# Fitting an antibody to the helix and strands of NapD

The chaperone NapD from Burkholderiales poses a mixed chemical problem. The site combines a helix bearing acidic and small hydrophobic side chains with strands offering valines, a histidine and backbone polar groups. A binder must cover the greasy patches while satisfying the polar atoms between them.

Target: MSEELHITSLVVHAVTSSVADVIETIAALPDAQVHGVDAARGKLVVTLEAATSGAILDQIELIRQARGVLTVAMVYQHTESLETLSTEINHVD

Starting antibody Fv: VH: QVQLVQSGAEVKKPGASVKVSCKASGYTLTHSAIHWVRQAPGQGLEWMGRIVFNFGSTKYAPRLQDRVTMTRDTSTSTVYMELSSLRSEDTAVYYCARWNIYELSFDYWGQGTTVTVSS VL: DVVMTQSPLSLPVTLGQPASISCKSSQSLVGLFGFGWLNWFQQRPGQSPRRLIYEVSKRASGVPDRFSGSGSGTDFTLKISRVEAEDVGVYYCMQNVNFPLTFGQGTRLEIK

This is the structural model for those sequences.
């Protein structure tokens, strides 16, 4: 029984020739979704959702280690109780 | 030119399973995901799930995740959707659609496969 | 799940006149750096859906420029500047902010 949902938004900068490979690697992660692509600048917006902050950090590290990833920056983080998810507010600040 | 060609119509009894294929031509499915969307008679569109082609990673709609399985064959550029424990409300046209990883939307759709579940 | 609500559900239009279809989402579809997660599809009678608009306002290849998309936040609009006979069909909006991906109920455009 999960008690929490951790939501994290990332900006991922990748070598432009690697953008397609990086997007595919992120799409293969169980709790990640690509929410923005600027292929010309190699910039991706990625959202992670997981039960623990440790799982979020594990996925950030997997992304950081992917071939062609230059940087990963956390730009938003939120923790929410699963009991209140029916009233969840999804937004970017 | 990209085309998605699906397998032919199916008639099934309740409790059976159906497996629909979707074959890409005109390009490889490298860096692609294939999504499945169904449409019951006279109804709107319902997303079922998707498979990332190169990795085989899947994501399913929660309503269906206990009954749906998606797989792929990289050598034939084909994906499959299998729906088990069929019910009459599973009667629908089943579409595959290619996810464009840059545009984050469906750029090509298959022709649809009619699945009829009746006694 | 993100709920997508279209209006009107039925849209009779005189040939050559403009048409406008509204789509409202239960949560914001605009992400960081201005990316938008709203798509429009057209389904002609007896055919598969076809993409018209992605990223709120970007027209897909081969789509006539009489189609345009606009909106932000939770309110989005598809406009057809001059309806042609081939525009008959059902129009769907779709969000890709969260799984499961969800569609509006559809708007049936008819020539009256």
């Amino acid at each position: 029984m999960s008690e929490e949902l951790h939501i994290t938004s990332l900006v991922v900068h990748a070598v432009t020739s690697s953008v397609a490979d990086v997007i595919e690697t992120i799409a293969a992660l169980p709790d990640a979704q690509v929410h923005g692509v600027d292929a010309a600048r190699g910039k991706l917006v990625v959202t992670l959702e997981a039960a623990t902050s440790g799982a979020i950090l594990d996925q950030i590290e997997l992304i950081r280690q992917a071939r062609g990833v230059l940087t990963v920056a956390m730009v938003y983080q939120h923790t929410e109780s699963l009991e209140t998810l029916s009233t969840e507010i999804n937004h970017v600040d | 030119q990209v085309q998605l060609v699906q397998s032919g119509a199916e008639v099934k009894k309740p409790g059976a399973s159906v497996k629909v294929s979707c074959k890409a031509s005109g390009y490889t499915l490298t860096h692609s995901a294939i999504h499945w969307v169904r449409q019951a008679p006279g109804q709107g569109l319902e997303w079922m799930g998707r498979i990332v082609f190169n990795f085989g990673s899947t994501k399913y709609a929660p309503r269906l995740q206990d009954r749906v399985t998606m797989t792929r064959d990289t050598s034939t550029s084909t994906v499959y959707m299998e729906l088990s424990s069929l019910r009459s409300e599973d009667t629908a046209v089943y579409y595959c659609a290619r996810w464009n990883i840059y545009e984050l939307s469906f750029d090509y759709w298959g022709q649809g496969t009619t699945v009829t579940v009746s006694s | 799940d993100v709920v997508m609500t279209q209006s009107p559900l039925s849209l009779p239009v005189t040939l050559g006149q403009p048409a406008s279809i509204s789509c409202k989402s239960s949560q914001s579809l605009v992400g960081l750096f201005g990316f938008g997660w709203l798509n429009w599809f057209q389904q002609r009678p007896g055919q598969s859906p076809r993409r018209l608009i992605y990223e709120v306002s970007k027209r897909a290849s081969g789509v006539p420029d009489r189609f345009s998309g606009s909106g932000s936040g939770t309110d989005f609009t598809l406009k057809i500047s001059r309806v042609e006979a081939e525009d008959v069909g059902v129009y769907y909006c779709m969000q890709n902010v969260n799984f499961p991906l969800t569609f509006g109920q559809g708007t049936r455009l008819e020539i009256k």

All structures and binding outcomes here are computed predictions, not measurements. H: and L: mark the antibody's heavy and light chains, target residues have no prefix, and numbering is sequential along each chain. Each mutant is built on and compared with the incumbent, the best design so far.

## 1. L:L32→V + L:F35→W

In CDR-L1, L:L32 grazes S9 and V75, while L:F35 rests on G36 and V45. The mutant is predicted to bind far more weakly. No reliable pose emerges, perhaps because tryptophan is too bulky to lie against the strands.

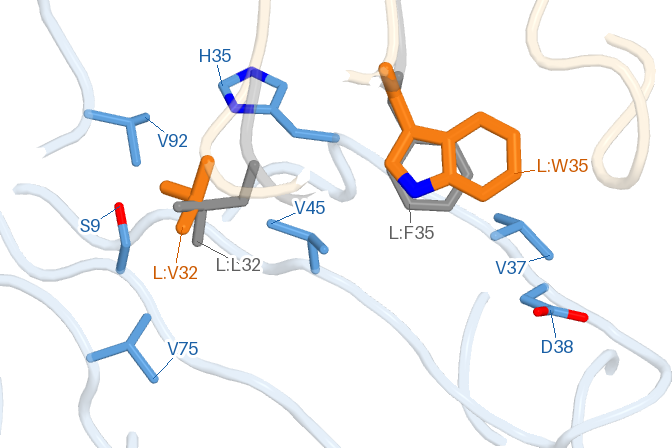
L:L32→V + L:F35→W overlaid on the incumbent's pose near S9, V45 and V75, with old side chains gray, new ones orange and target residues blue. In every panel, a dashed line is a polar contact in that particular model; the text follows the consensus of the predictions, so the two can differ.

## 2. H:I101→M

H:I101 in CDR-H3 sits against A20 and I23 of the helix. This change alone is expected to hurt greatly, and it leaves the binding geometry uncertain. Methionine is also hydrophobic, so the patch probably prefers isoleucine's compact, branched shape.

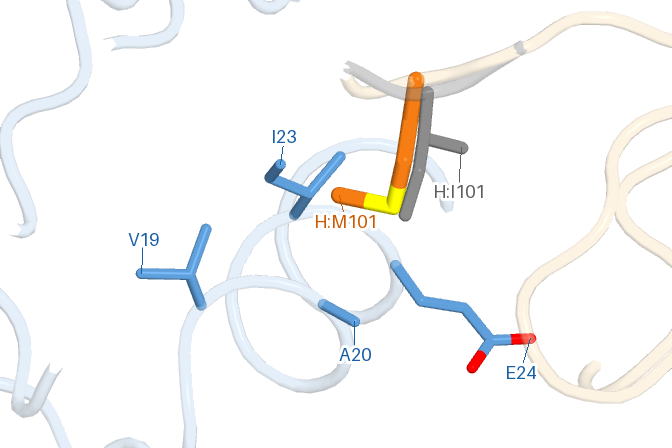
H:I101→M overlaid near A20 and I23.

## 3. H:V52→R + H:F55→H

In CDR-H2, H:V52 touches E24 and A27, and H:F55 covers E24, T25 and A28. The calculation strongly disfavors the pair and finds no dependable complex. Although arginine could pair with E24, nonpolar cover for the helix's alanines may matter more.

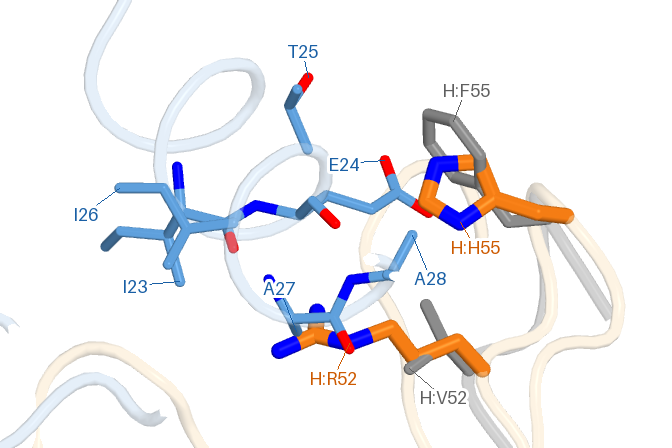
H:V52→R + H:F55→H overlaid near E24, T25, A27 and A28.

## 4. H:S57→A + H:K59→I

Further along CDR-H2, H:S57 touches A28 and hydrogen-bonds to its backbone, while H:K59 bonds to the backbone of P30. The mutant is expected to be a stronger binder and becomes the incumbent.

H:A57 still touches A28, but H:I59 has no steady partner. Their hydrogen bonds vanish, as does the bond from the L:N96 backbone to Q33. Alanine may be cheaper to bury than serine, but the contacts do not explain the gain.

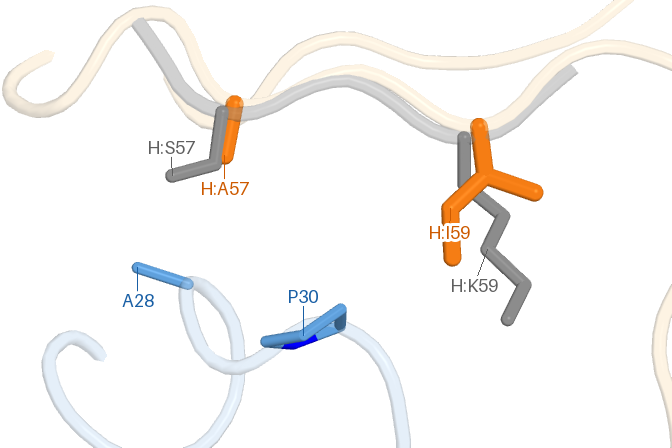
H:S57→A + H:K59→I beside A28 and P30.

## 5. H:L104→V + L:V97→E

H:L104 in CDR-H3 lies on V34, H35 and V37, and the backbone of L:V97 in CDR-L3 bonds to Q33 and H35. Predicted binding is much weaker, with no settled pose. Valine may fall short of the strand, or glutamate may bring an unpaired charge.

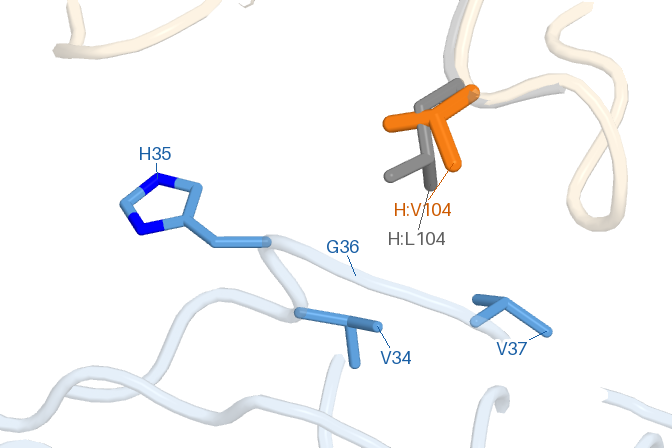
H:L104→V overlaid along V34 to V37.

## 6. H:H31→Y + L:F33→L

H:H31 in CDR-H1 contacts A20, D21 and E24, hydrogen-bonding to D21. L:F33 in CDR-L1 covers V11 and V45. Together the changes are expected to hurt badly. Without a trustworthy model, a disrupted D21 bond and thinner cover of the valines are both plausible causes.

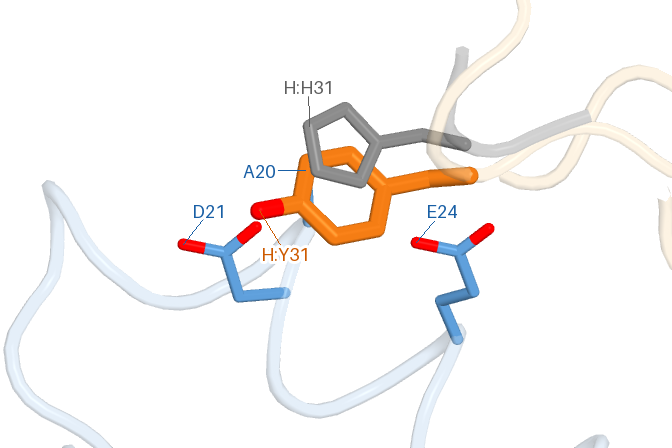
H:H31→Y overlaid near A20, D21 and E24.

## 7. H:H31→Y + L:W37→Y

The same change beside D21 now accompanies one at L:W37, a CDR-L1 residue that leans on H35 and bonds to its backbone. This mutant is strongly disfavored and cannot be placed reliably. The shared H:Y31 is a suspect, though neither mutant isolates it.

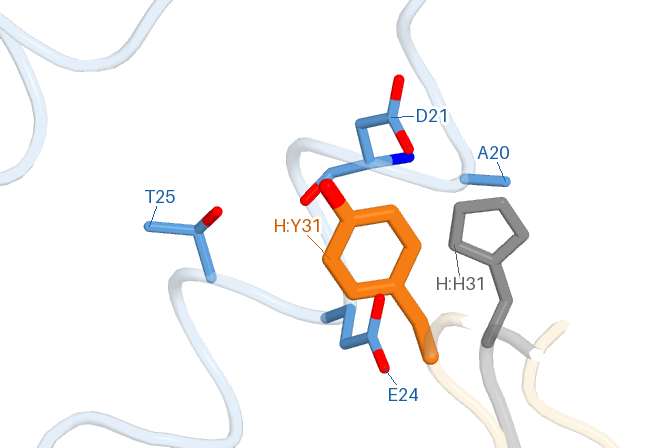
H:H31→Y overlaid near D21, E24 and T25.

## 8. H:I101→A + L:L32→F

H:I101 meets A20 and I23, whereas L:L32 now has no steady contact. A far weaker binder is expected, and its pose is unresolved. Alanine probably leaves a gap against the helix, though the added phenylalanine could also interfere.

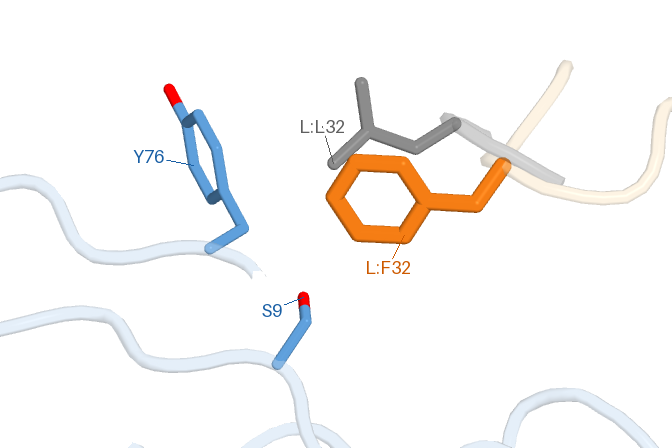
L:L32→F overlaid near S9 and Y76.

## 9. H:H31→G + H:L104→F

These changes replace the histidine bonded to D21 and the leucine on V34, H35 and V37. The calculation disfavors them heavily, giving no clear arrangement. Glycine has no side chain to offer D21, and phenylalanine may crowd the strand.

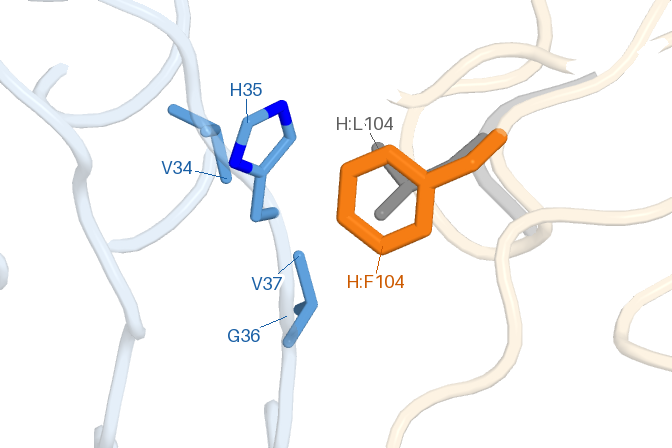
H:L104→F overlaid along V34 to V37.

## 10. L:F33→P + L:W37→Y

L:F33 shields V11 and V45, while L:W37 engages H35. The mutant is predicted to bind much more weakly, and its contacts are uncertain. Proline might distort CDR-L1, and tyrosine might miss the backbone bond that tryptophan makes.

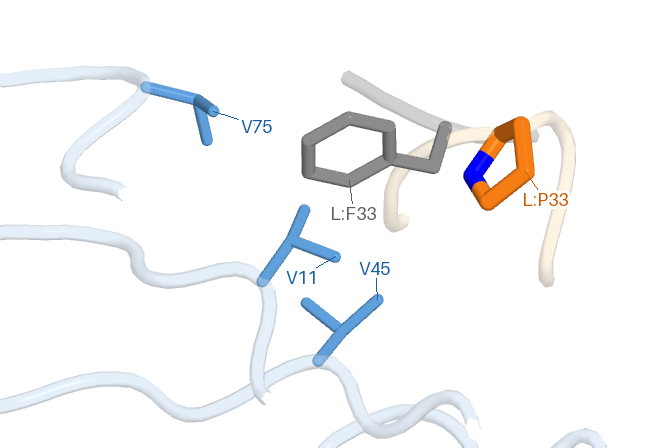
L:F33→P overlaid near V11, V45 and V75.

## 11. H:F55→Y + H:L104→W

H:F55 lies over E24, T25 and A28, and H:L104 over the strand around H35. Enlarging both is expected to hurt severely. No convincing complex forms in the model, possibly because either position lacks room for extra atoms.

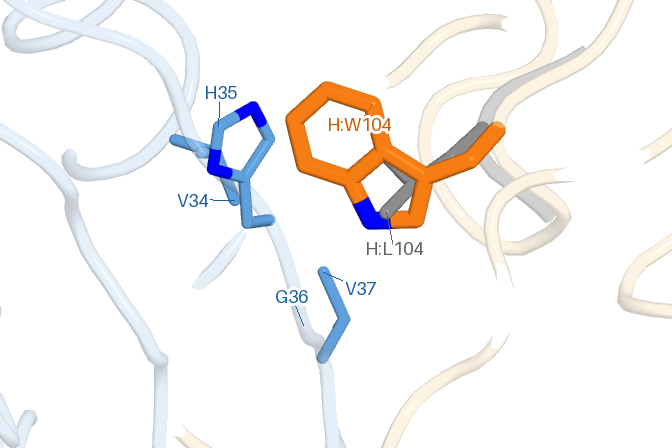
H:L104→W overlaid along V34 to V37.

## 12. H:H31→P + H:F55→N

Both old residues touch the helix, meeting at E24. The pair is strongly disfavored, with no reliable placement. Proline cannot donate a hydrogen bond to D21 and asparagine offers little nonpolar surface, so either could be responsible.

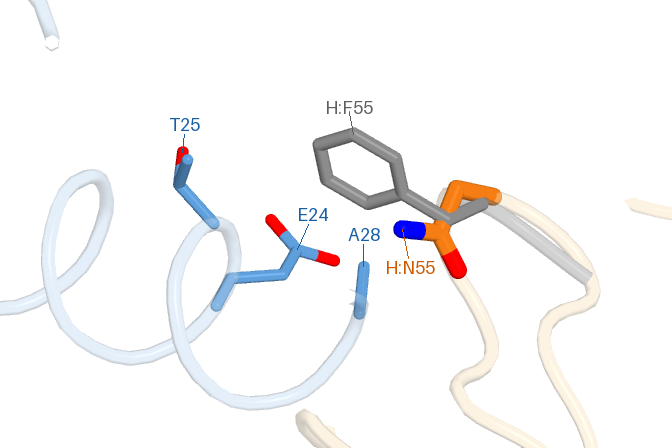
H:F55→N overlaid near E24, T25 and A28.

## 13. H:I59→K + L:N96→R

H:I59 lacks a steady partner, and L:N96 in CDR-L3 only brushes Q33 and H35. This mutant is predicted to bind more tightly, so both changes carry forward alongside H:A57.

The restored lysine bonds to the P30 backbone again, L:R96 bonds to the H35 backbone, and H:Y102 gains contact with I23. Long hydrogen-bond donors plausibly suit these backbone carbonyls, but the credit cannot be divided between them.

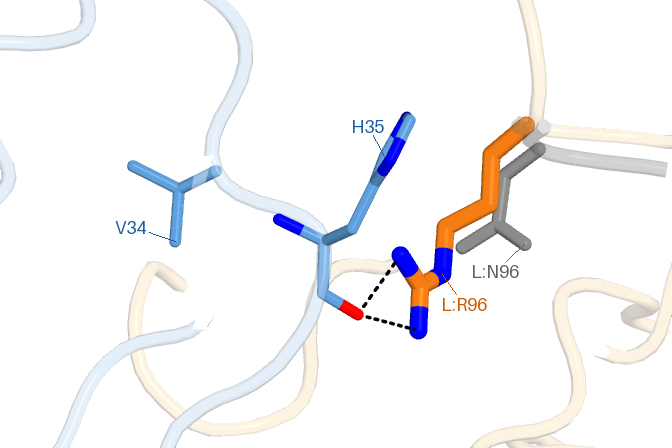
L:N96→R beside V34 and H35.

## 14. H:V52→W

H:V52 nestles against E24 and A27. With tryptophan, the design is expected to be a weaker binder, and the incumbent stays.

The ring keeps those partners and H:H31 gains a bond to E24, but H:F55 loses T25 and H:L104 loses V34. The bulk seems to shift packing elsewhere in the interface.

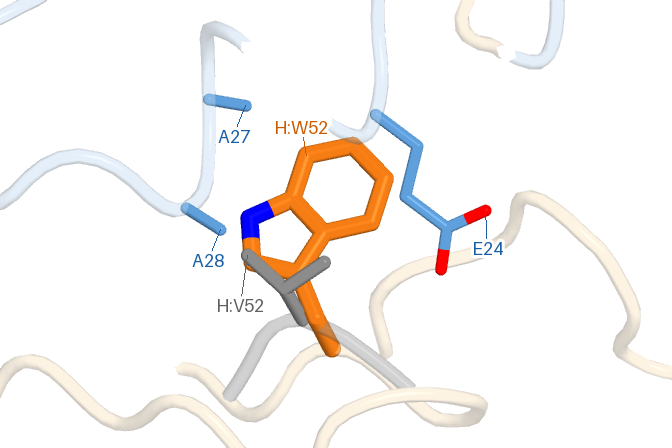
H:V52→W beside E24, A27 and A28.

## 15. H:H31→K + L:R96→S

H:H31 bonds to D21, and L:R96 to the H35 backbone. Far weaker binding is predicted, without a definite pose. Serine is probably too short for arginine's bond, and lysine may not match histidine's fit despite complementing the helix's charge.

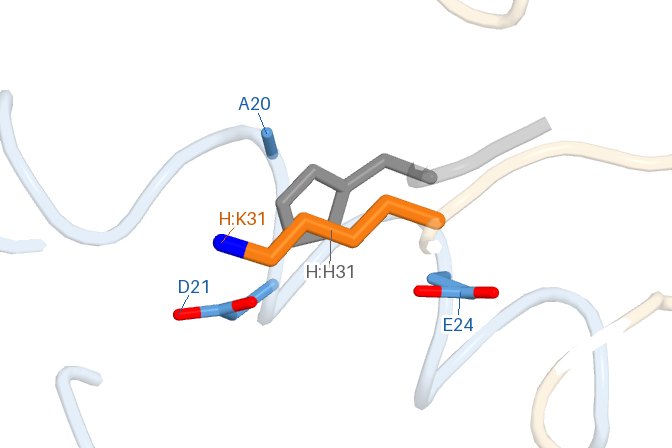
H:H31→K overlaid near A20, D21 and E24.

## 16. L:W37→E

L:W37 presses on H35 and bonds to its backbone. The change is expected to help, and this mutant becomes the incumbent.

Glutamate still touches H35 but now bonds to its side chain, which plausibly prefers a carboxylate partner. CDR-L1 also gains contacts: L:L32 with Y76, L:F33 with V75, and L:F35 with H35. These gains apparently outweigh the loss of H:Y102 on I23, H:L104 on V34, and the L:V97 backbone bond to H35.

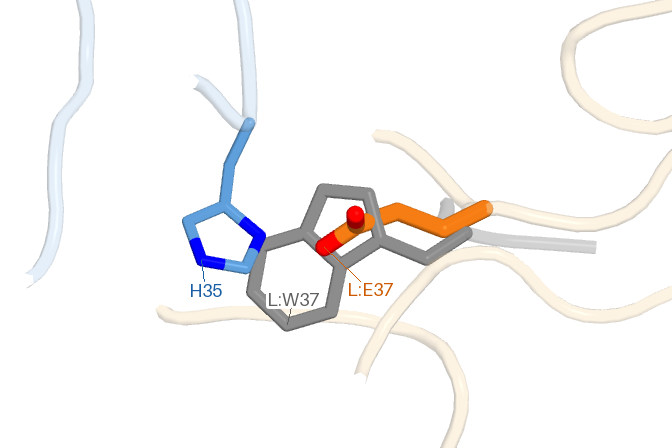
L:W37→E beside H35.

## 17. H:L104→A

H:L104 now lies along H35, G36 and V37. Trimming it is strongly disfavored and leaves no credible pose. As the only change, it suggests that leucine's nonpolar bulk is needed against this strand.

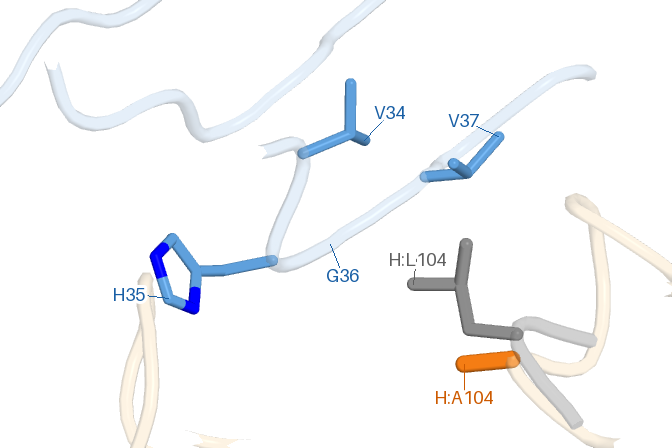
H:L104→A overlaid along V34 to V37.

## 18. H:Y102→W + L:R96→L

H:Y102 in CDR-H3 touches A39. L:R96 bonds to the H35 backbone and, through its own backbone, to Q33. The mutant is expected to be a much weaker binder, with unresolved contacts. Leucine's side chain cannot hydrogen-bond, and tryptophan may fit poorly beside A39.

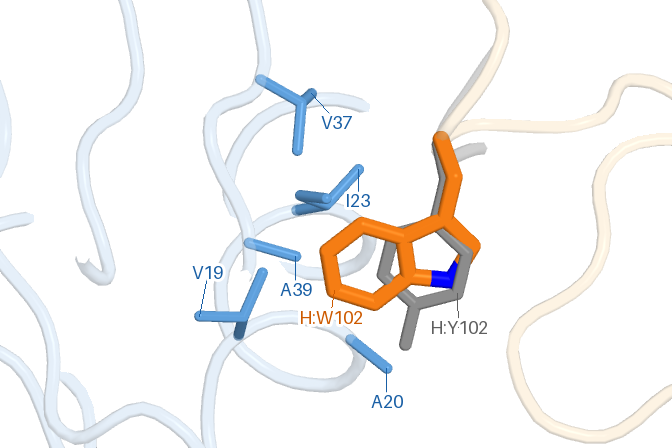
H:Y102→W overlaid near I23, V37 and A39.

## What NapD wants from a binder

The best design is mutant 16, which differs from the start by H:S57→A + L:W37→E + L:N96→R. It is predicted to bind far more tightly than the start, with a confidently modeled interface.

Final design: VH: QVQLVQSGAEVKKPGASVKVSCKASGYTLTHSAIHWVRQAPGQGLEWMGRIVFNFGATKYAPRLQDRVTMTRDTSTSTVYMELSSLRSEDTAVYYCARWNIYELSFDYWGQGTTVTVSS VL: DVVMTQSPLSLPVTLGQPASISCKSSQSLVGLFGFGELNWFQQRPGQSPRRLIYEVSKRASGVPDRFSGSGSGTDFTLKISRVEAEDVGVYYCMQRVNFPLTFGQGTRLEIK

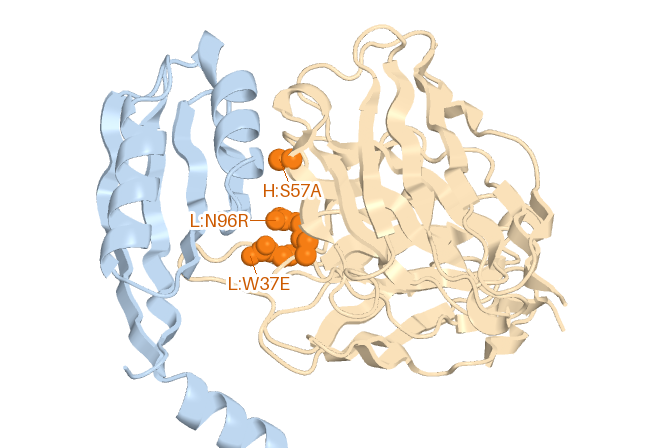
The final complex, with the target pale blue, the binder pale orange and side chains that differ from the start as orange spheres.

On the helix, the predictions favor compact, branched hydrophobes: H:I101 against A20 and I23, and H:V52 against E24 and A27. On the strands, they favor leucine at H:104 and glutamate at L:37 to partner H35. Single changes support each of these preferences.

Paired changes give less direct support to histidine at H:31 beside D21, alanine at H:57, and phenylalanines at H:55, L:33 and L:35 over small side chains. The same holds for the long donors H:K59 and L:R96, which reach the target's backbone.

The calculations argue against shrinking H:L104, enlarging H:V52 or exchanging H:I101 for flexible methionine. Every mutant that replaces H:H31 or H:F55, or puts a ring at H:104, also fares poorly, though each carries a second change. At this site, hydrophobicity appears to pay only when the shape fits.